Student: The target is a metalloregulator transcription factor of the ArsR/SmtB family, from Bacteria. Target sequence: METITLHHSAPQAVSLLKAMANERRLLILCYLLEGELSVGTMSDRLELSQSALSQHLAWLRRDGLVATRKESQTVFYRLRSQEVKSMIQLLQQMYC
Starting nanobody, with each chain numbered sequentially: QVQLVESGGGLVQAGGSLRLSCAASGSTISDKAMGWYRQAPGKQRELVAAIFSDGDTAYADSVKGRFTLSRDNAKNTVYLQMNSLKPEDTAVYYCNVFSSDSYWGQGTQVTVSS

Here is the predicted structure of the unmutated complex.
């Protein structure tokens, strides 16, 4: 097992952890593990209004945790990177 | 069209506190995400805090734990409580609707002396 080296990545890792530290936004990220989802689909599952959900998603996008893709008039959200996916999967395994 | 007026800024010593107010008129803000932004001289305006329509909040790392954003829908107003202020918090502070409009008021100056 190689020792983990924290070059300049420690500030980035801490930033990612802080961006995930909110119960509602963490739940949103967990739903995105299954793949891309529209605001309408997530709103139905989370019992949140589409406006509130869109606001949280905009914050997550600004923090670099999610990305978007447009298809016609629908915006789909996905987890931004494999690093984000791996962290969310680990949390899901430990607490679900 | 919403009109936003910031107030509550001033001069304060490091470690002190200030409470900023953002009063809205012309439209109800209860169903909107509201944000506080700041712009220091020579820097780009940055988002420091947001409060969402469901009452949840988010904060930039630089202010987390020191700033608290709240809203009073009956008064159509949001507040930013700023504690443990640092000289680095010196800036003009603005409120705005987080994702729908780009109207900026004059802001309120916060100056933190060491």
């Amino acid at each position: 097992m190689e020792t983990i080296t924290l070059h300049h990545s420690a500030p980035q890792a801490v930033s990612l952890l802080k961006a995930m530290a909110n119960e509602r936004r963490l739940l949103i990220l967990c739903y995105l593990l299954e793949g891309e989802l529209s605001v309408g689909t997530m709103s139905d599952r989370l019992e949140l209004s589409q406006s509130a959900l869109s606001q949280h998603l905009a914050w997550l996008r600004r923090d670099g945790l999610v990305a978007t893709r447009k298809e016609s008039q629908t915006v789909f959200y996905r987890l931004r990177s494999q690093e984000v996916k791996s962290m969310i999967q680990l949390l899901q395994q430990m607490y679900c | 069209q919403v009109q936003l007026v910031e107030s509550g800024g001033g001069l304060v010593q490091a470690g002190g506190s200030l409470r900023l107010s953002c009063a809205a008129s012309g439209s109800t803000i209860s169903d909107k995400a509201m944000g506080w932004y700041r712009q220091a001289p020579g820097k780009q305006r940055e988002l420091v805090a947001a409060i969402f329509s469901d009452g949840d909040t988010a904060y930039a790392d630089s202010v987390k734990g020191r700033f608290t954003l709240s809203r009073d829908n009956a008064k159509n107003t949001v507040y930013l409580q700023m504690n443990s202020l640092k000289p680095e918090d010196t800036a003009v502070y603005y409120c705005n609707v987080f994702s729908s409009d780009s109207y900026w008021g004059q802001g309120t100056q916060v100056t933190v002396s060491s």
Every structure and every verdict here is computed; nobody has measured whether these nanobodies bind. The starting design is the first reference. Candidate one is D56T+A58E, two changes in CDR2. Would ordering it give me a better binder than I have now?

Tutor: Yes, a better binder is predicted. In the starting design, D56 hydrogen-bonds to the target's N22 and packs against its H56, while the binder's A58 only packs on W59. T56 makes no steady contact, but E58 keeps W59 and adds a hydrogen bond to N22 and a salt bridge to R25. The likely gain is a negative charge beside a positive arginine. The pose also shifts, costing D54 its salt bridge to the target's R24, so the credit is shared. Both changes carry forward.

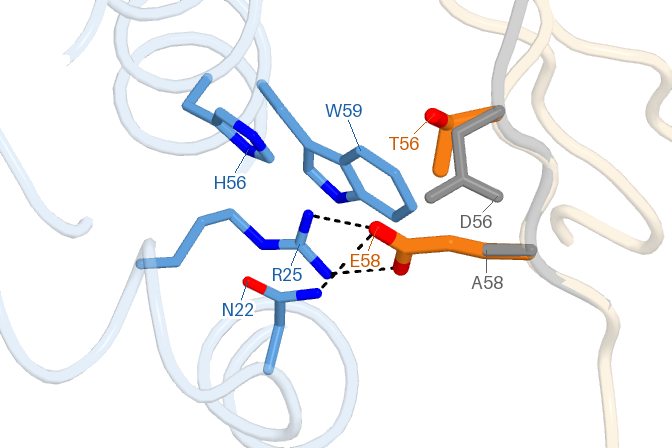
D56T and A58E near the target's N22, R25, H56 and W59, with the old side chains gray, the new ones orange, the target's residues blue, and the old binder laid onto the new pose. Each close-up shows one of several predicted models, with close polar atoms joined by dashes; a bond that most other predictions lack is treated as absent in the text.

Student: The reference now has T56 and E58. Next is E58Q+F98Q, the second change being in CDR3. May I ask you to tell me whether this variant binds the target less or more avidly than the running best?

Tutor: Less avidly, by prediction. Q58 still packs on W59 and hydrogen-bonds to R25, but the salt bridge and the N22 bond are gone. F98 had packed on the target's A58, W59 and R62; Q98 merely comes near Q55. Glutamine has neither glutamate's charge nor phenylalanine's greasy ring, which probably hurts at both positions, though the pair can't be split. The reference stands.

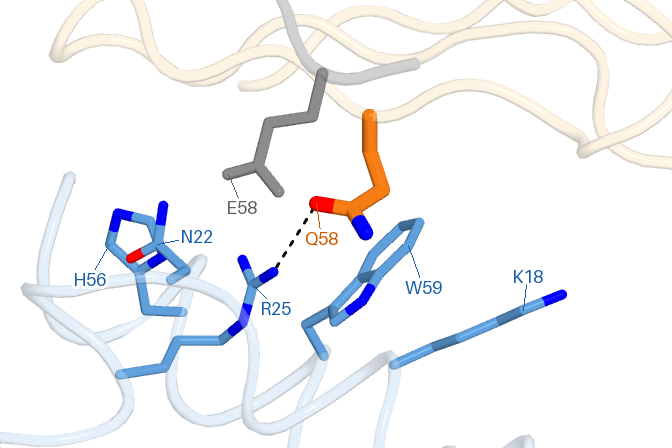
E58Q with the target's K18, N22, R25, H56 and W59.

Student: Now K32H in CDR1 with F52L in CDR2. If the binder carried K32H+F52L, would its binding to the target get stronger?

Tutor: No, it would weaken instead, and by a wide margin in the prediction. F52 packs on the target's Q55, H56 and W59, whereas K32 only skims Q55. The model can't place this variant with confidence, so its new contacts can't be read. Leucine is greasy but has no aromatic ring, which may matter beside H56 and W59. The reference is unchanged.

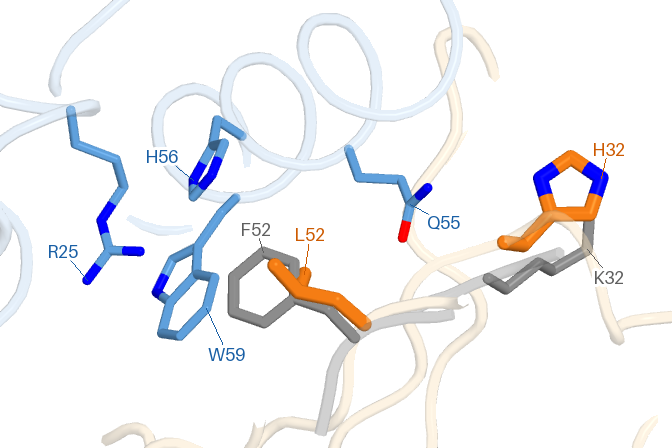
K32H and F52L with the target's R25, Q55, H56 and W59.

Student: K32H comes up again, this time with S53T in CDR2. Is binding to the target preserved, improved, or reduced following K32H+S53T?

Tutor: Reduced, and the predicted drop is large. S53 hydrogen-bonds to the target's Q55 through both its backbone and its side chain. Threonine could still hydrogen-bond, but it is bulkier, and that extra size may not fit here. No reliable pose emerges to test the idea, and K32H may share the blame. We keep the reference.

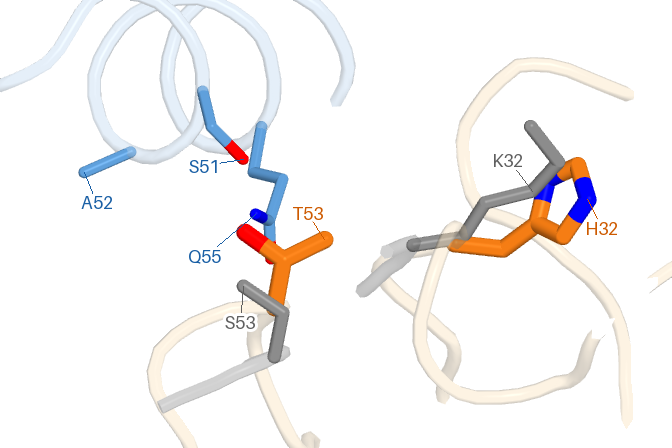
K32H and S53T with the target's S51, A52 and Q55, the variant laid onto the earlier design's pose.

Student: Back to positions 58 and 98, with E58T+F98L. For binding to the target, is this variant an upgrade or a downgrade?

Tutor: A downgrade, and a large one as modelled. T58 hydrogen-bonds to R25 but loses the salt bridge, the N22 bond and the packing on W59. L98 holds on to W59 alone, giving up the target's A58 and R62. The pose shifts too, and Y37 loses its hydrogen bond to R62. Threonine is short and uncharged, so it probably can't replace glutamate, but the two changes aren't separated. The reference stays.

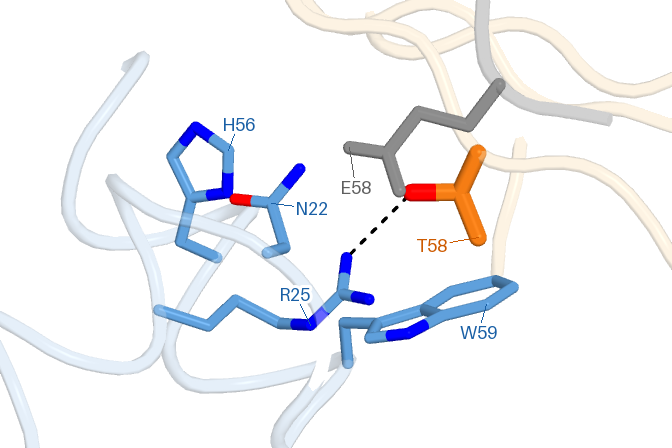
E58T with the target's N22, R25, H56 and W59.

Student: Next, K32S+F52Y. Does binding survive it intact?

Tutor: No, it weakens greatly, according to the prediction. Before the change, F52 packs on Q55, H56 and W59, and K32 is only near Q55. Afterwards the model commits to no binding pose. Tyrosine keeps the aromatic ring but adds a polar hydroxyl, which may be unwelcome in this packed spot. K32S could also contribute, so this is a tentative reading. Neither change is kept.

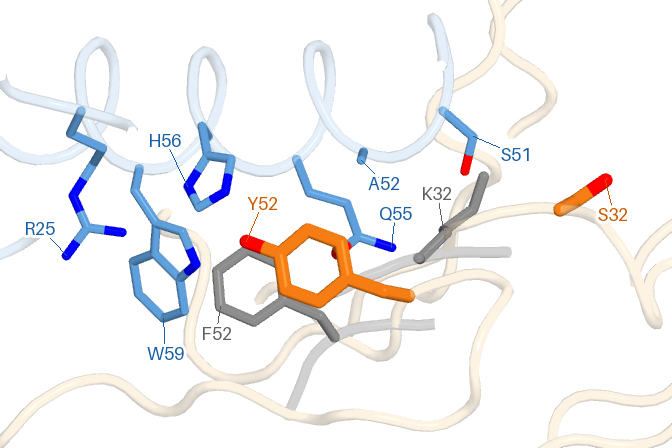
K32S and F52Y with the target's R25, S51, A52, Q55, H56 and W59.

Student: Then D31K in CDR1 and S99T in CDR3. Would ordering D31K+S99T give me a better binder than I have now?

Tutor: No, a much worse binder is predicted. Yet the old contacts are slim: D31 comes only loosely near the target's S51 and Q55, and S99 has no steady contact at all. The variant's placement is uncertain, so the contacts don't explain the size of the loss. D31K does reverse a charge, but whether that is the cause remains open. The reference holds.

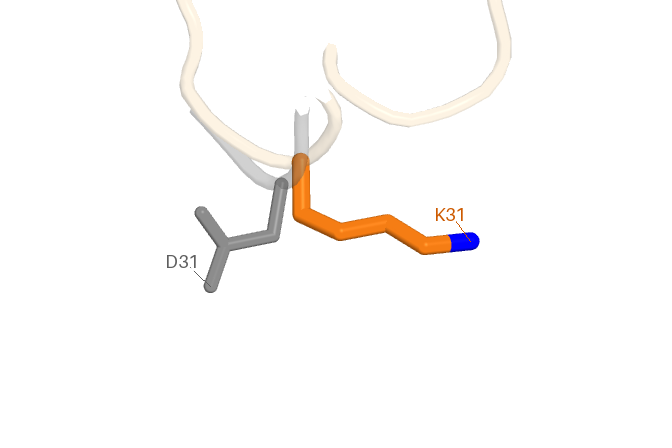
D31K, with no target residue close enough to be drawn, the variant laid onto the earlier design's pose.

Student: Now F52W in CDR2 and S100T in CDR3. May I ask you to tell me whether the F52W+S100T variant binds the target less or more avidly than the running best?

Tutor: Far less avidly, in the model's view. F52 has its packing on Q55, H56 and W59 to lose, and S100 a hydrogen bond to the target's R61. The variant gets no dependable pose. Tryptophan is aromatic but larger than phenylalanine, so crowding is one possible reason. S100T is a second suspect. We go on with the same reference.

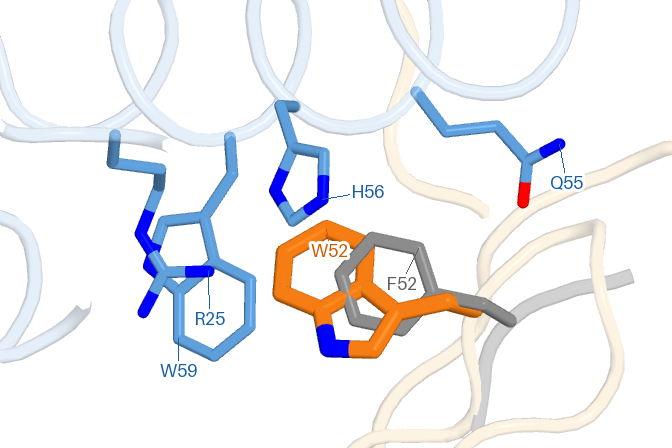
F52W with the target's R25, Q55, H56 and W59, the variant laid onto the earlier design's pose.

Student: What about A33G in CDR1 plus S53T? If the binder carried both, would its binding to the target get stronger?

Tutor: No, it would weaken instead, with a large predicted loss. Both residues work on the target's Q55: A33 packs on it and hydrogen-bonds through its backbone, and S53 hydrogen-bonds through backbone and side chain. Glycine removes the little side chain that did the packing, while threonine adds bulk next door. Either could disturb the site, and no trusted pose shows which. Both are dropped.

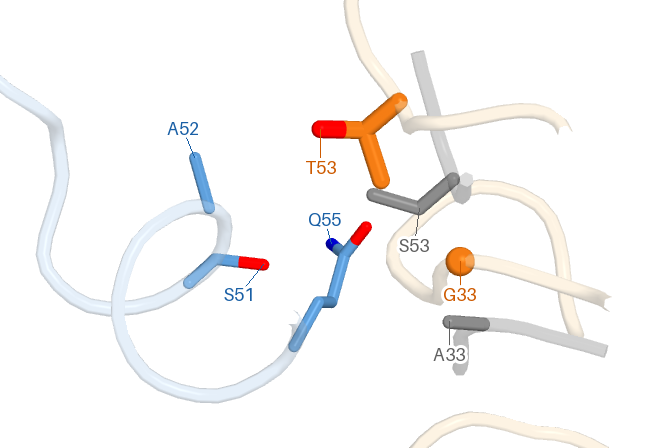
A33G and S53T with the target's S51, A52 and Q55.

Student: Two CDR3 changes now, F98M+S102G. Is binding to the target preserved, improved, or reduced?

Tutor: Reduced, heavily so in the prediction. F98 packs on the target's A58, W59 and R62, while S102 has no steady contact. Methionine is greasy but flexible and not aromatic, so it may be a poor stand-in beside W59. The model offers no firm pose, and glycine at 102 could matter by loosening the loop. The reference remains.

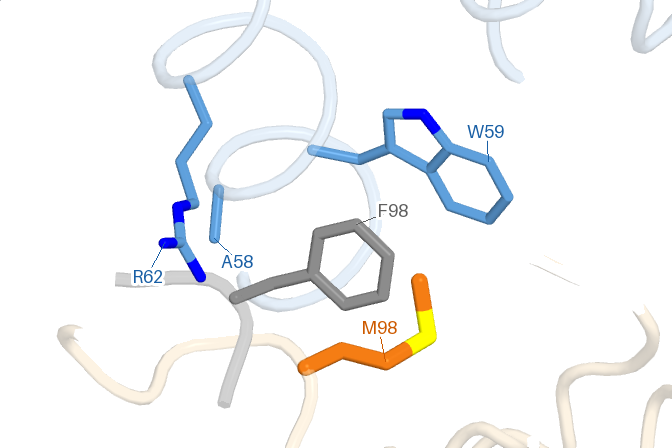
F98M with the target's A58, W59 and R62.

Student: Next is S53T+F98P. For binding to the target, is this variant an upgrade or a downgrade?

Tutor: A downgrade, again predicted to be large. The hydrogen bonds from S53 to Q55 and the packing of F98 on A58, W59 and R62 are both put at risk. Proline is smaller than phenylalanine, has no aromatic ring and stiffens the backbone, so it probably can't fill the same role. With the pose unresolved, the share due to S53T is unknown. Nothing carries forward.

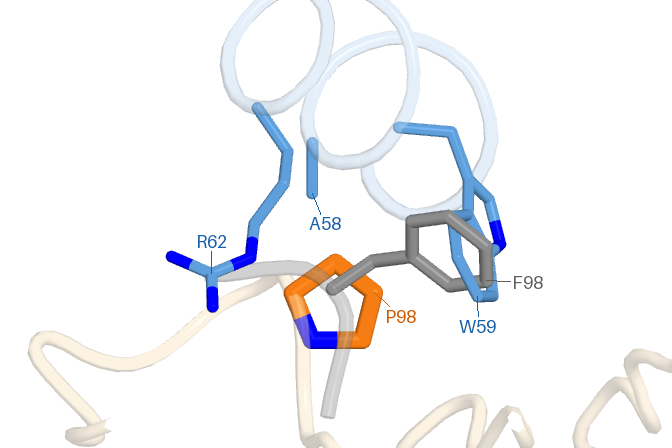
F98P with the target's A58, W59 and R62.

Student: D31S+F52L pairs a CDR1 change with a CDR2 one. Does binding survive it intact?

Tutor: No, it weakens a great deal, by prediction. D31 sits only loosely near S51 and Q55, but F52 packs on Q55, H56 and W59. Leucine again lacks the ring, which fits its earlier loss alongside K32H. Still, both tests of leucine came with a partner, and this one also ends without a confident placement. The reference keeps D31 and F52.

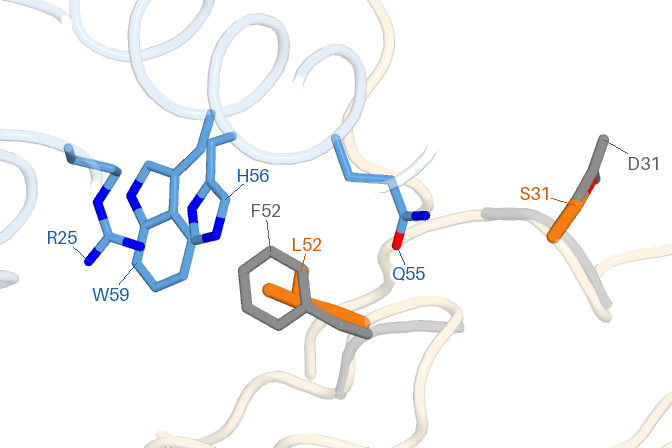
D31S and F52L with the target's R25, Q55, H56 and W59, the variant laid onto the earlier design's pose.

Student: Now A33L+E58Y. Would ordering this candidate give me a better binder than I have now?

Tutor: Yes, a better binder is expected. L33 still packs on Q55 and now reaches W59, though the backbone hydrogen bond to Q55 is gone. Y58 packs on W59 but forfeits E58's hydrogen bond to N22 and salt bridge to R25. The larger greasy side chain at 33 may be what pays, but the pair doesn't prove it. Both changes join the reference.

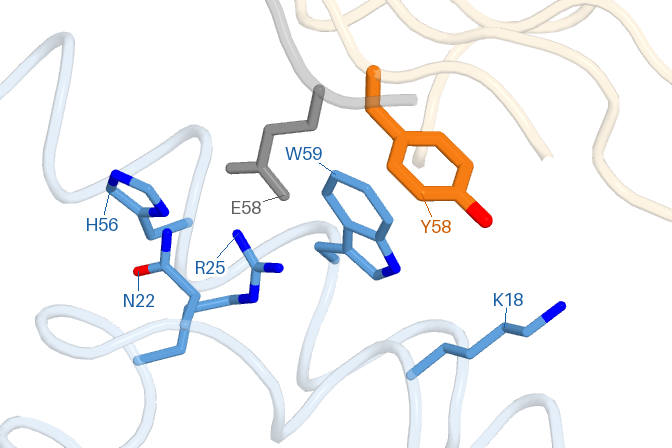
E58Y with the target's K18, N22, R25, H56 and W59.

Student: So the reference has L33, T56 and Y58. From there, S53H+Y58W: may I ask you to tell me whether this variant binds the target less or more avidly than the running best?

Tutor: Much less avidly, as computed. S53 hydrogen-bonds to Q55 by backbone and side chain, and Y58 packs on W59. Histidine is far bulkier than serine, and tryptophan is bigger than tyrosine, so crowding is plausible at either place. The model can't settle the variant's pose, which leaves the culprit unnamed. The reference is as before.

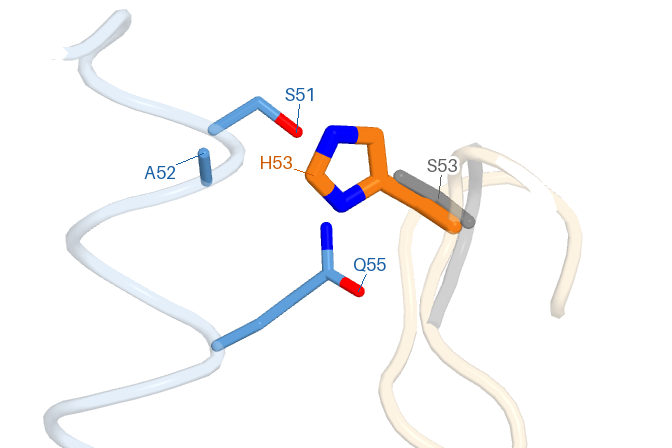
S53H with the target's S51, A52 and Q55, the variant laid onto the earlier design's pose.

Student: Over to CDR3 with N96E+S102L. If the binder carried both, would its binding to the target get stronger?

Tutor: No, it would weaken instead, and the predicted fall is large. The contacts don't account for it. N96 and S102 both lie only loosely near the target's R62; E96 stays that way, and L102 loses even that. A negative charge near an arginine might have been expected to help, so proximity alone is a weak guide. Neither change is adopted.

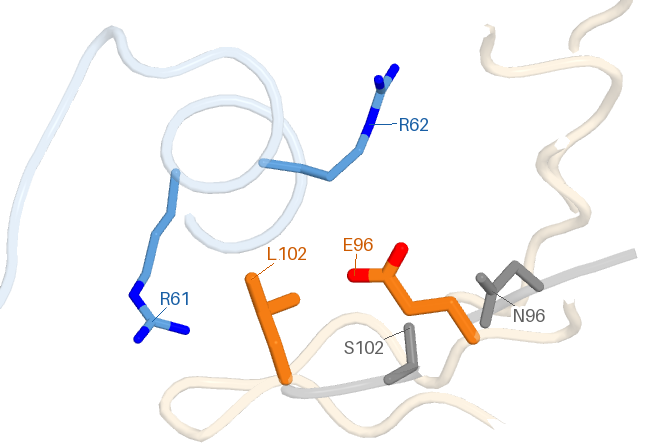
N96E and S102L with the target's R61 and R62.

Student: Then L33H in CDR1 with F52E in CDR2. Is binding to the target preserved, improved, or reduced following L33H+F52E?

Tutor: Reduced, by a large predicted margin. L33 packs on Q55 and W59, and F52 on Q55, H56 and W59. Both replacements are polar, and glutamate is charged, so they probably give up greasy packing around W59. No believable pose is available to confirm that, or to weigh one change against the other. L33 and F52 stay.

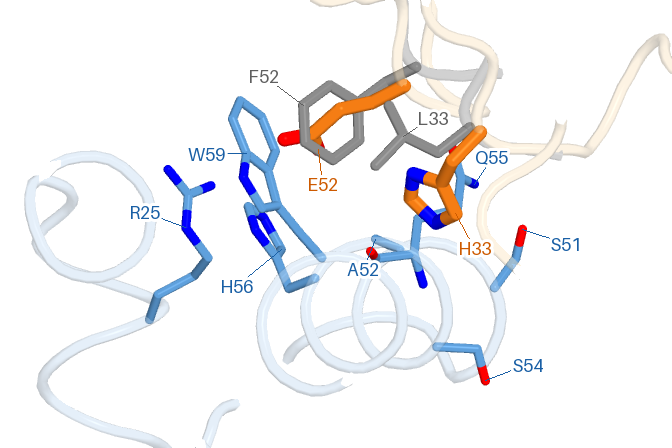
L33H and F52E with the target's R25, S51, A52, S54, Q55, H56 and W59, the variant laid onto the earlier design's pose.

Student: Next, F52Y+Y58Q, both in CDR2. For binding to the target, is this variant an upgrade or a downgrade?

Tutor: A downgrade, in the prediction. Y52 keeps the packing on Q55, H56 and W59 and adds hydrogen bonds to R25 and H56. Q58 stays on W59 and also hydrogen-bonds to R25. On paper that is more contact, so the contacts don't explain the loss. Extra hydrogen bonds don't guarantee a better design. The reference is untouched.

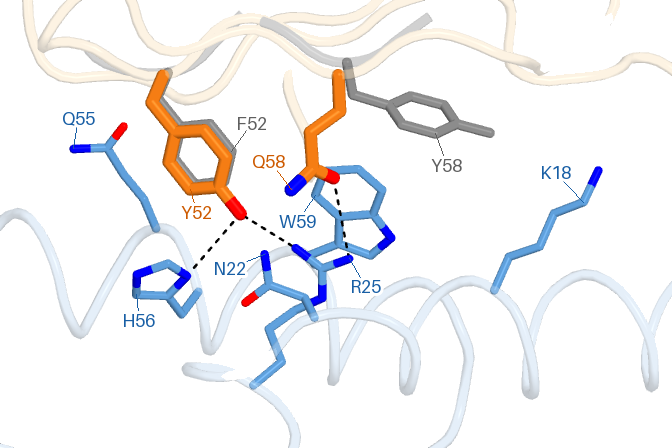
F52Y and Y58Q with the target's K18, N22, R25, Q55, H56 and W59.

Student: Now Y58E, which restores glutamate, with S100L in CDR3. Does binding survive Y58E+S100L intact?

Tutor: Yes, and it improves, by prediction. E58 keeps the packing on W59 and regains the hydrogen bond to N22 and the salt bridge to R25. S100 had hydrogen-bonded to R61; L100 has no steady contact. The visible gain is at 58, where opposite charges meet, though L100 may contribute in ways the contacts don't show. Both changes carry forward.

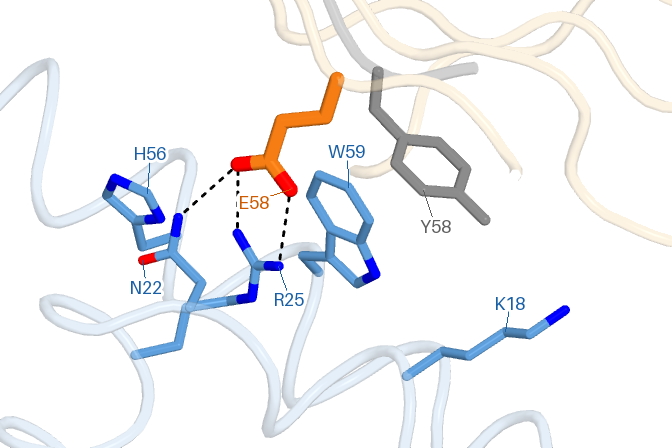
Y58E with the target's K18, N22, R25, H56 and W59.

Student: With L33, T56, E58 and L100 in the reference, consider F98Y+S99A in CDR3. Would ordering it give me a better binder than I have now?

Tutor: No, a worse binder is predicted. F98 packs on W59 and R62; Y98 does too, and adds the target's A58. S99 lies loosely near A58, and A99 loosely near R61. The contacts give no clear reason for the loss. Tyrosine's polar hydroxyl may be a poor fit, but S99A could matter as well. The reference stays put.

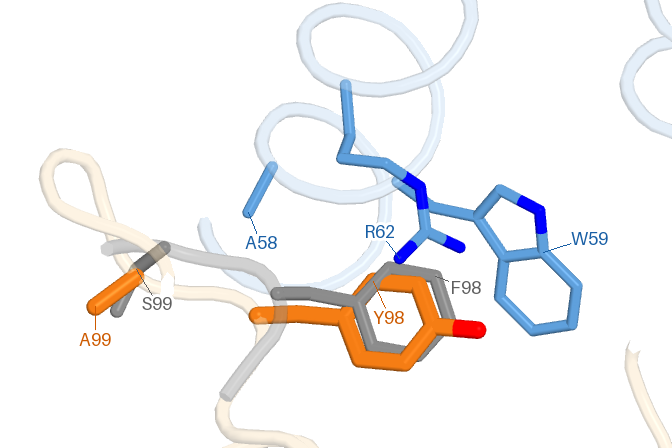
F98Y and S99A with the target's A58, W59 and R62.

Student: Which design ends up best, and what does this target want from a binder?

Tutor: The best is the reference with L33, T56, E58 and L100, predicted to be far better than the starting design. Final sequence: QVQLVESGGGLVQAGGSLRLSCAASGSTISDKLMGWYRQAPGKQRELVAAIFSDGTTEYADSVKGRFTLSRDNAKNTVYLQMNSLKPEDTAVYYCNVFSLDSYWGQGTQVTVSS

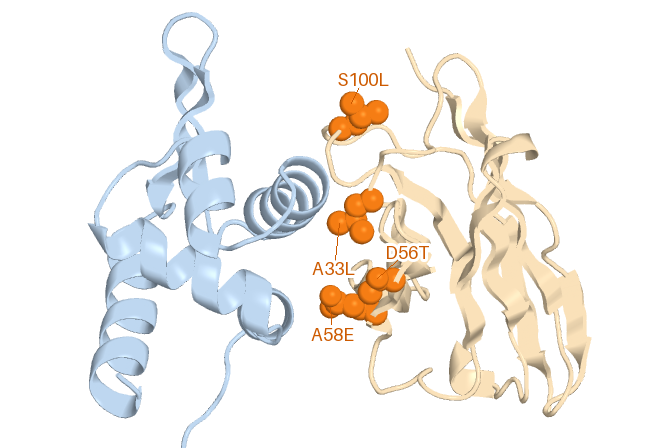
The whole final complex, target pale blue and binder pale orange, with the side chains that differ from the start as orange spheres.

Student: Which positions carry it, and what should I avoid?

Tutor: The predictions favor a greasy core around the target's W59, with polar contacts at its edge. Every candidate joined two changes, so these lessons are leanings, not proofs.

At 52, keep phenylalanine: leucine, tyrosine, tryptophan and glutamate all appear only in losing pairs. At 98, phenylalanine is favored too, over glutamine, leucine, methionine, proline and tyrosine. At 33, a mid-sized greasy side chain looks best: leucine came in with a winning pair, glycine and histidine with losing ones.

At 58, favor glutamate, which packs on W59, bonds to N22 and pairs its charge with R25. Tyrosine also joined a winning pair, so it is tolerable, but glutamine, threonine and tryptophan fared worse. At 53, keep small serine for its hydrogen bonds to Q55; threonine and histidine both went with large losses.

L47 and A50 pack on W59, Y37 hydrogen-bonds to R62, and Q44 packs on P11. None was varied, so leaving them alone is the cautious choice. Be wary, too, of changes at 31, 32, 96 and 102: their contacts are slight, yet every pair that included one was predicted to do far worse.